PqqD family protein from Streptomyces: what a nanobody needs on the PqqD helix and strand surface

The target is a PqqD family protein from Streptomyces, possibly a single domain of it, and the binder is a nanobody. Residues are numbered sequentially along each chain shown.

Target sequence: MDAGPPLTEKSVVRRSTDIRVRKFRGSLLVARADSTLELDEVAEFVFKRLDGATTVRQIGELLSTEYDVSADEATADSVELLSELLACGMVTVAV

Starting nanobody: QVQLVESGGGLVQAGGSLRLSCGASGTDLSIYSIGWYRQASGKQRELVASISSDGRINYADSVKGRFTISRDNAKNTVYLQMNSLKPEDTAVYYCKAAGLREIYTISYWGQGTQVTVSS

This is the structural model for those sequences.
């Protein structure tokens, strides 16, 4: 089975259909099978924008505006965050 | 797939000892801050002990002197040694691995292991 190519800023990501999502004391809990993740406010901002049409670069640009950080750094951090979520099966790469 | 699994819980008499283990697959725990939390029935989950990636350790006042957290990076495992157990230590114990990044935090939780301390 092929794990797929690494994510880049040009990737488009969507949320997996078999996850459970619940708000928890200012954080977001995302659960699938044996895994439960807690996302803080910034990670949640990214997660909410995974619509299968918005690139990781575009998400980073939105982050940079909302949190007053550089777009390049926000994009790199988004690639890292989404790679972690992909490894847990919480997201998939859109075709 | 990243997964945390707690083990070592069970039933023990007051004054006894237990050692909990938190093992990980799919990730390297050495770069995480690891916390043990507990949740007694009807109560909120509370931090019991933590060990940062650089080795700083903190304990809740209620367990200080009785519990010891330690990390074995070669086995990708964090332990909670619980001595002088009291009935009020009865709870489900969870491990949490917090991945602090520059602008965000993502944390992984285990499924929990039951500890019951009888009088």
């Amino acid at each position: 089975m092929d794990a797929g190519p690494p994510l880049t800023e040009k990737s488009v990501v969507r949320r997996s259909t078999d996850i459970r999502v619940r708000k928890f004391r200012g954080s977001l809990l995302v659960a699938r099978a044996d895994s439960t993740l807690e996302l803080d406010e910034v990670a949640e901002f990214v997660f909410k924008r995974l619509d299968g049409a918005t690139t990781v670069r575009q998400i980073g640009e939105l982050l940079s505006t909302e949190y007053d950080v550089s777009a390049d750094e926000a994009t790199a951090d988004s690639v890292e965050l989404l790679s972690e979520l992909l490894a847990c099966g919480m997201v998939t790469v859109a075709v | 797939q990243v997964q945390l699994v707690e083990s070592g819980g069970g039933l023990v008499q007051a004054g006894g000892s237990l050692r909990l283990s938190c093992g990980a697959s799919g990730t390297d725990l050495s770069i995480y801050s690891i916390g043990w939390y507990r949740q007694a029935s009807g109560k909120q989950r509370e931090l019991v002990a933590s060990i940062s990636s650089d080795g700083r350790i903190n304990y809740a006042d209620s367990v200080k002197g009785r519990f010891t957290i330690s990390r074995d990076n070669a086995k990708n495992t964090v332990y909670l040694q619980m001595n002088s157990l009291k009935p009020e230590d009865t709870a489900v114990y969870y491990c949490k691995a917090a991945g602090l990044r520059e602008i965000y935090t993502i944390s992984y939780w285990g499924q929990g292991t039951q500890v019951t301390v009888s009088s």

Every structure and every verdict on binding below was computed by a model; none was measured in a laboratory.

1. The first design carried R101→K/Y104→F, both in CDR3, the binder's third variable loop. R101 formed salt bridges with target residues E80 and E84, while Y104 packed against V42, A43, D77 and L81 and hydrogen-bonded to the backbone of L81. After R101→K/Y104→F, the binder was predicted to hold on to the target more loosely than the starting design did, so the start remained the working design. K101 kept only the salt bridge with E84. F104 still packed well, reaching V46 and S78 too, but without a hydroxyl it could not keep the hydrogen bond, which may have contributed.

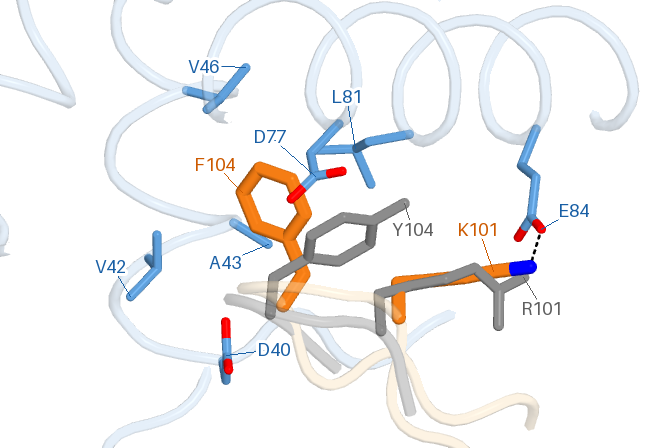
Close-up of Y104→F and R101→K, old side chains gray and new ones orange, with target residues including V42, D77, L81 and E84 in blue. These views use one predicted model apiece and draw its polar contacts as dashes; some don't hold up in repeat predictions, and the text doesn't count them.

2. Next came R101→T/Y108→M. R101 bridged to E80 and E84 on the target; Y108, near the end of CDR3, packed on L37 and C88 and hydrogen-bonded to E84. According to the prediction, R101→T/Y108→M made the binder much worse at holding the target, and the working design was unchanged. The model placed neither new side chain reliably. Threonine carries no charge to pair with the two glutamates, which probably hurt, though the share of each substitution is unknown.

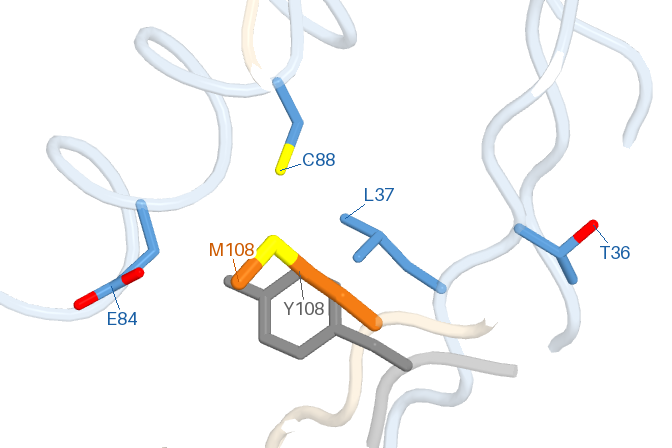
Close-up of Y108→M beside target residues T36, L37, E84 and C88.

3. This design combined I103→T/S107→A. I103 packed on the target's V42 and D77, and S107 paired backbone to backbone with E38. Model output for I103→T/S107→A: impaired predicted binding to the target, by a clear margin, so neither substitution was kept. A107 preserved the backbone pairing. T103 gained hydrogen bonds to D77 and packed on V69, but lost V42. Threonine is smaller and more polar than isoleucine, so a weaker greasy contact is a plausible cause.

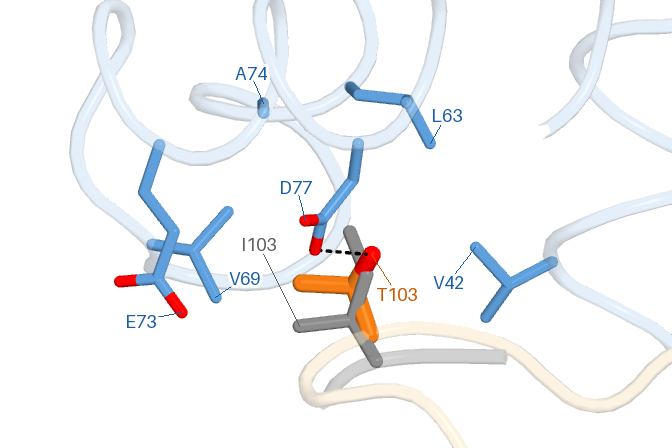
Close-up of I103→T with target residues V42, L63, V69, E73, A74 and D77.

4. Consider T105→N/Y108→V. T105 met the target's D40 through backbone hydrogen bonds and packing, while Y108 covered L37 and C88 and hydrogen-bonded to E84. Relative to the working design, the predicted affinity of this binder for the target was strongly lowered, and the substitutions were dropped. No dependable position emerged for either new residue. Valine has neither an aromatic ring nor a polar group to offer E84, a likely handicap at 108.

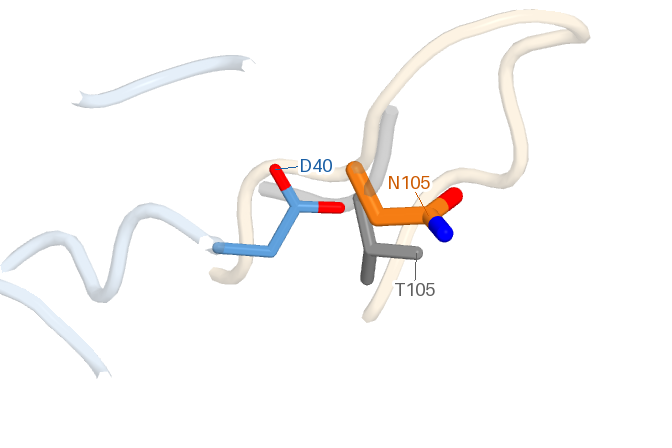
Close-up of T105→N next to target residue D40.

5. R101→N/T105→R changed the residue that bridged to the target's E80 and E84 together with the one that sat on D40. Swapping in R101→N/T105→R was predicted to leave the binder a weaker binder of the target, and the working design stood. R105 kept the backbone bonds and packing at D40. N101 hydrogen-bonded to D77 instead of forming salt bridges, and I103 shifted from V42 to E73. The loss of charge pairing at 101 may explain part of the drop.

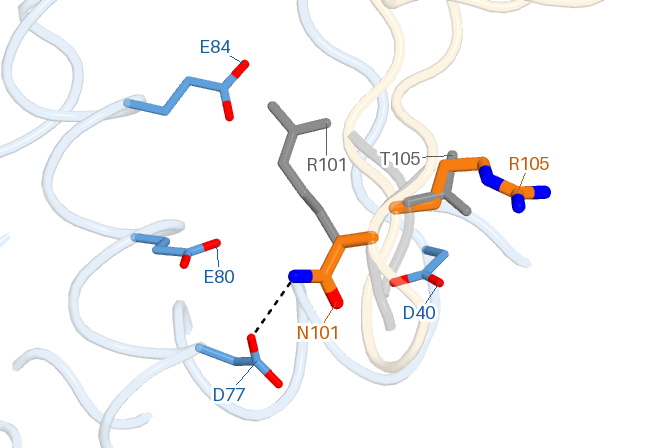
Close-up of T105→R and R101→N with target residues D40, D77, E80 and E84.

6. The next pair was Y104→V/S107→D. Y104 packed among V42, A43, D77 and L81 of the target and hydrogen-bonded to the L81 backbone; S107 paired with E38 through the backbone. In this binder, Y104→V/S107→D was predicted to reduce binding severely, so it was not carried forward. The model could not settle where the new side chains sat. An aspartate at 107 would bring negative charge near the target's own E38, which may have counted against it.

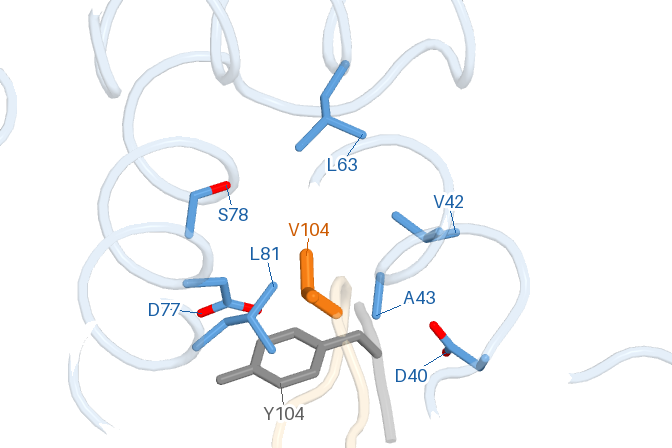
Close-up of Y104→V with target residues including V42, A43, L63, D77 and L81.

7. I103→K/I106→K put two lysines in place of two isoleucines. I103 packed on the target's V42 and D77, and I106 on L37 and L39. After I103→K/I106→K, the binder was predicted to hold on to the target far more loosely than the working design did, and that design was retained. The new contacts could not be read with any confidence. A charged lysine suits the greasy L37 and L39 poorly, which is a reasonable suspicion for 106.

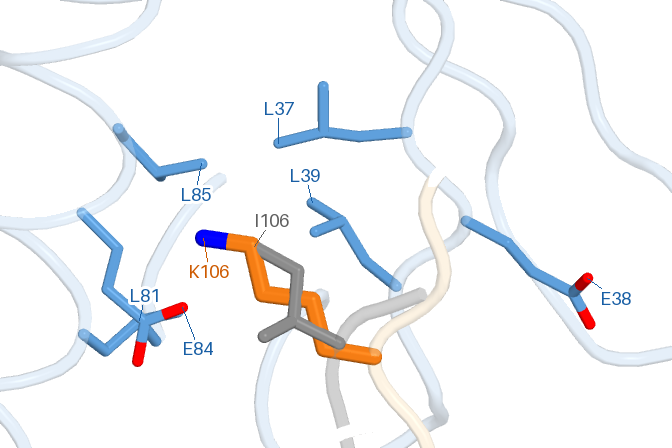
Close-up of I106→K, laid onto the earlier design's pose, with target residues including L37, L39, L81 and E84.

8. R101→H/I106→F altered the partner of the target's E80 and E84 and the residue packed on L37 and L39. According to the prediction, R101→H/I106→F made the binder much worse at holding the target, and the working design was kept. Neither replacement had a trustworthy placement. Histidine is mostly uncharged at neutral pH, so it was probably a poorer partner for the glutamates than arginine; whether the bulkier F106 also hurt cannot be told.

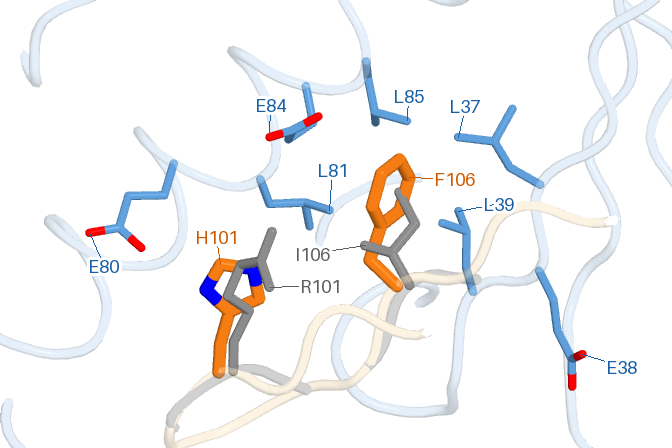
Close-up of I106→F and R101→H with target residues including L37, L39, E80 and E84.

9. Y104→I/Y108→Q removed two tyrosines. Y104 packed on V42, A43, D77 and L81 and hydrogen-bonded to the L81 backbone; Y108 packed on L37 and C88 and hydrogen-bonded to E84. Model output for Y104→I/Y108→Q: heavily impaired predicted binding to the target, leaving the working design as it was. The modelled contacts were too uncertain to interpret. Both aromatic rings were gone, which likely cost packing at one site or both.

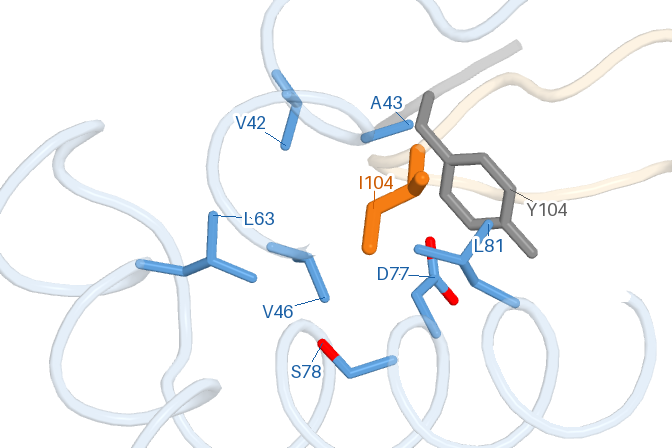
Close-up of Y104→I with target residues V42, A43, V46, L63, D77, S78 and L81.

10. Consider T105→S/Y108→T. T105 made its backbone bonds and packing at the target's D40, and Y108 touched L37, C88 and E84. Relative to the working design, the predicted affinity of this binder for the target was lowered by a large amount, and both substitutions were set aside. The model offered no reliable view of the new residues. Serine closely resembles threonine, whereas threonine is far smaller than tyrosine, so the change at 108 is the likelier culprit, though untested alone.

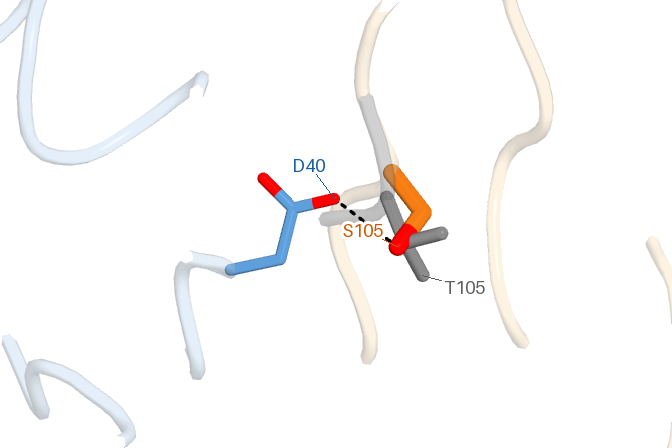
Close-up of T105→S beside target residue D40.

11. I103→T/Y104→T shrank two neighbours: I103, which packed on V42 and D77, and Y104, which packed on V42, A43, D77 and L81 and hydrogen-bonded to the L81 backbone. Swapping in I103→T/Y104→T was predicted to leave the binder a much weaker binder of the target, so the working design continued unchanged. Where the threonines settled was unclear. Two small, polar side chains probably covered this greasy part of the target poorly.

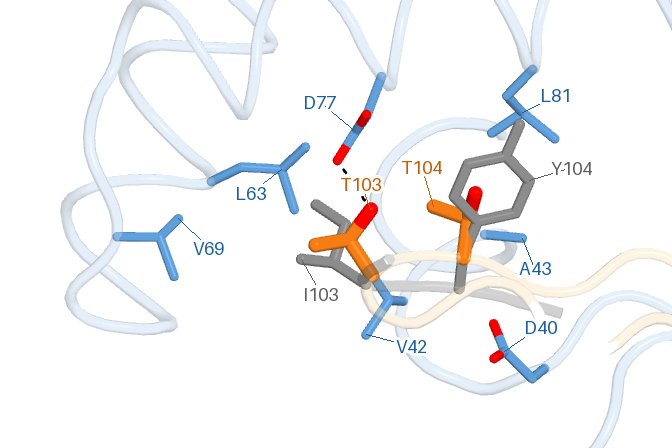
Close-up of Y104→T and I103→T with target residues including V42, A43, L63, V69, D77 and L81.

12. E102→P/I103→F came next. E102 lay close to the target's E73, a residue of like charge, and I103 packed on V42 and D77. In this binder, E102→P/I103→F was predicted to boost binding clearly, and the pair became part of the working design. P102 made no steady contact, while F103 packed on V69 and D77. I106 gained L81, though Y104 lost A43 and D77 and Q1 lost its hydrogen bond to S35. Removing the repulsion at 102 may have helped, but the two changes were not separated.

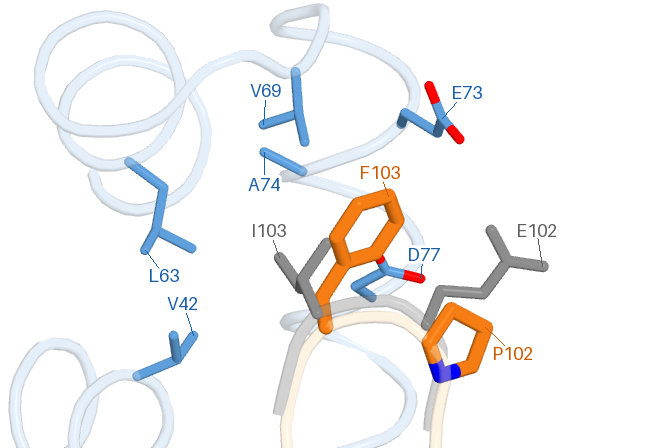
Close-up of I103→F and E102→P with target residues V42, L63, V69, E73, A74 and D77.

13. On the new working design, Y104→W/S107→A was tried. Y104 now packed on the target's V42 and L81, and S107 still paired with the E38 backbone. After Y104→W/S107→A, the binder was predicted to hold on to the target far more loosely than the working design did, and neither change was adopted. W104 packed on V42, E80 and L81 and hydrogen-bonded to the D77 backbone; A107 kept its pairing. I106, however, lost L37 and L81, and that thinner greasy contact may be part of the reason.

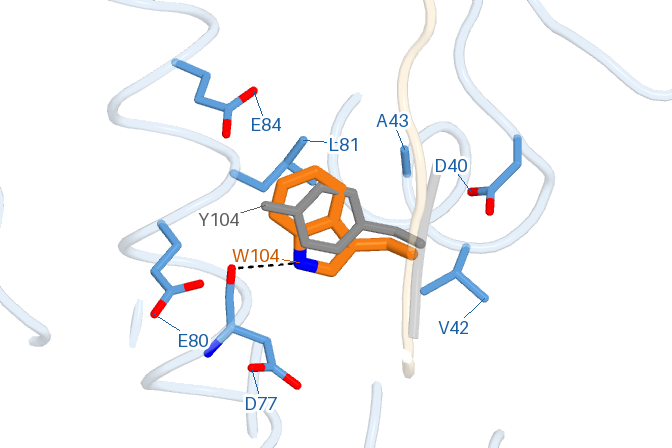
Close-up of Y104→W with target residues including V42, D77, E80, L81 and E84.

14. F103→T/Y104→W followed. F103 packed on V69 and D77 of the target, and Y104 on V42 and L81. According to the prediction, F103→T/Y104→W made the binder much worse at holding the target, so F103 and Y104 stayed. The replacements could not be located with confidence. Threonine gives up the large aromatic surface of phenylalanine, a probable loss at 103.

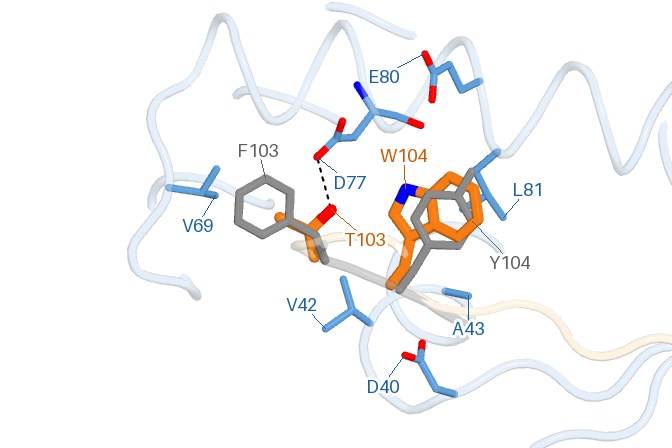
Close-up of Y104→W and F103→T with target residues including V42, V69, D77, E80 and L81.

15. Y104→I/Y108→I replaced both tyrosines with isoleucine. Y104 packed on the target's V42 and L81; Y108 packed on L37 and C88 and hydrogen-bonded to E84. Model output for Y104→I/Y108→I: severely impaired predicted binding to the target, and the working design was not altered. No firm contacts could be assigned to the new residues. Isoleucine is greasy but cannot hydrogen-bond to E84 through its side chain, which may matter at 108.

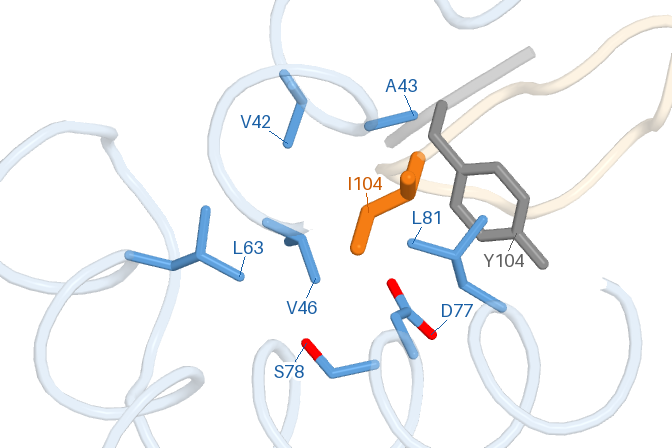
Close-up of Y104→I with target residues V42, A43, V46, L63, D77, S78 and L81.

16. Consider Y104→F/S107→Y. Y104 packed on V42 and L81 of the target, and S107 paired with E38 through the backbone. Relative to the working design, the predicted affinity of this binder for the target was greatly lowered, and both substitutions were discarded. Yet F104 packed more widely, adding A43, V46, L63, D77 and S78, and Y107 kept the pairing while packing on E38. Y108 lost C88 and the framework residue R45 lost R25. These contacts do not clearly explain so large a drop.

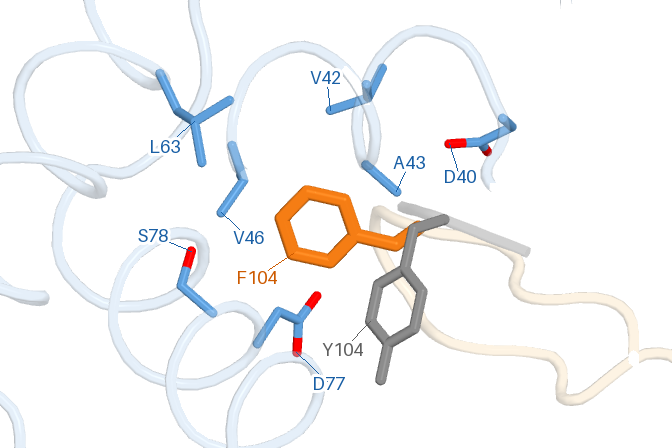
Close-up of Y104→F with target residues including V42, A43, V46, L63 and D77.

17. G99→L/Y104→W joined a change early in CDR3 to one at its centre. G99 had no steady contact with the target, and Y104 packed on V42 and L81. Swapping in G99→L/Y104→W was predicted to leave the binder a clearly stronger binder of the target, and both substitutions were taken up. L99 packed on E84, and W104 packed on V42, E80 and L81 and hydrogen-bonded to the D77 backbone. R101 lost its bridge to E84 and I106 lost L81. The larger side chains may have more than compensated.

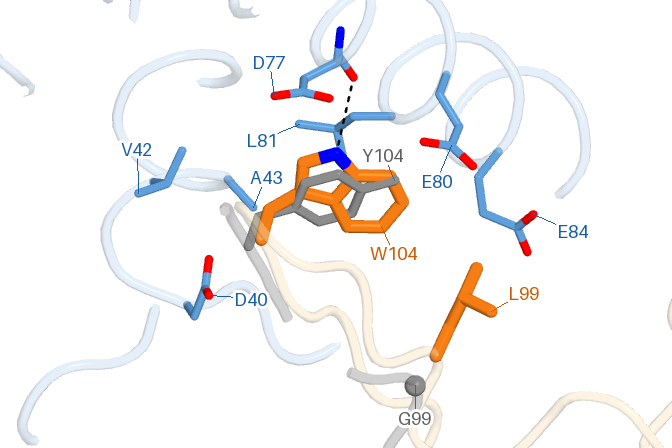
Close-up of Y104→W and G99→L with target residues including V42, D77, E80, L81 and E84.

The overall best was this last design, carrying G99→L/E102→P/I103→F/Y104→W. It was predicted to bind far better than the start, with moderate confidence in its modelled interface.

Final nanobody: QVQLVESGGGLVQAGGSLRLSCGASGTDLSIYSIGWYRQASGKQRELVASISSDGRINYADSVKGRFTISRDNAKNTVYLQMNSLKPEDTAVYYCKAALLRPFWTISYWGQGTQVTVSS

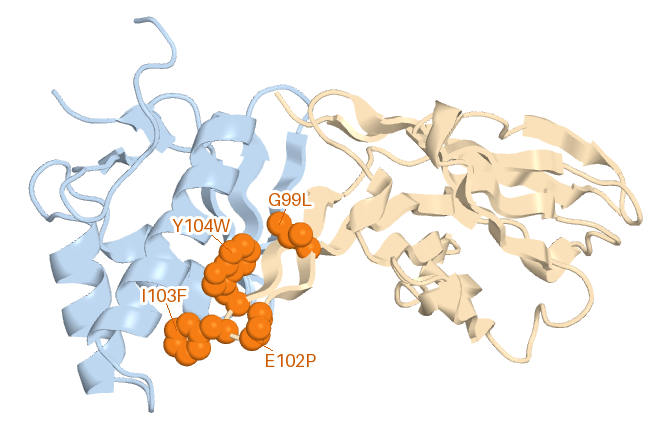
The whole final complex, target pale blue and binder pale orange, with the side chains that differ from the start as orange spheres.

What this target wants from a binder

The predictions favor a CDR3 that sets aromatic and greasy side chains against the target's V42, L81, L37 and L39, with positive charge near its glutamates. Position 103 favored phenylalanine; threonine and lysine fared badly. Position 104 favored a large aromatic that can also hydrogen-bond: valine, isoleucine, threonine and phenylalanine all sat in losing designs. Tryptophan gained only alongside G99→L, so its value seems to depend on its neighbours.

Arginine is the safest choice at 101, facing E80 and E84, since lysine, asparagine, threonine and histidine all appeared in weaker predicted binders. Tyrosine at 108 looks worth keeping for L37, C88 and E84: every replacement came with a large predicted loss, though always beside another change. Isoleucine at 106 suits L37 and L39 better than lysine or phenylalanine appeared to, with the same caution.

T105 and S107 work largely through their backbones, at D40 and E38. No replacement there was part of a gain, but none was tested alone, and some kept the backbone bonds, so those bonds are not sufficient by themselves. What to avoid is added negative charge near the target's acidic residues, charge against its leucines, and small side chains at 103, 104 and 108.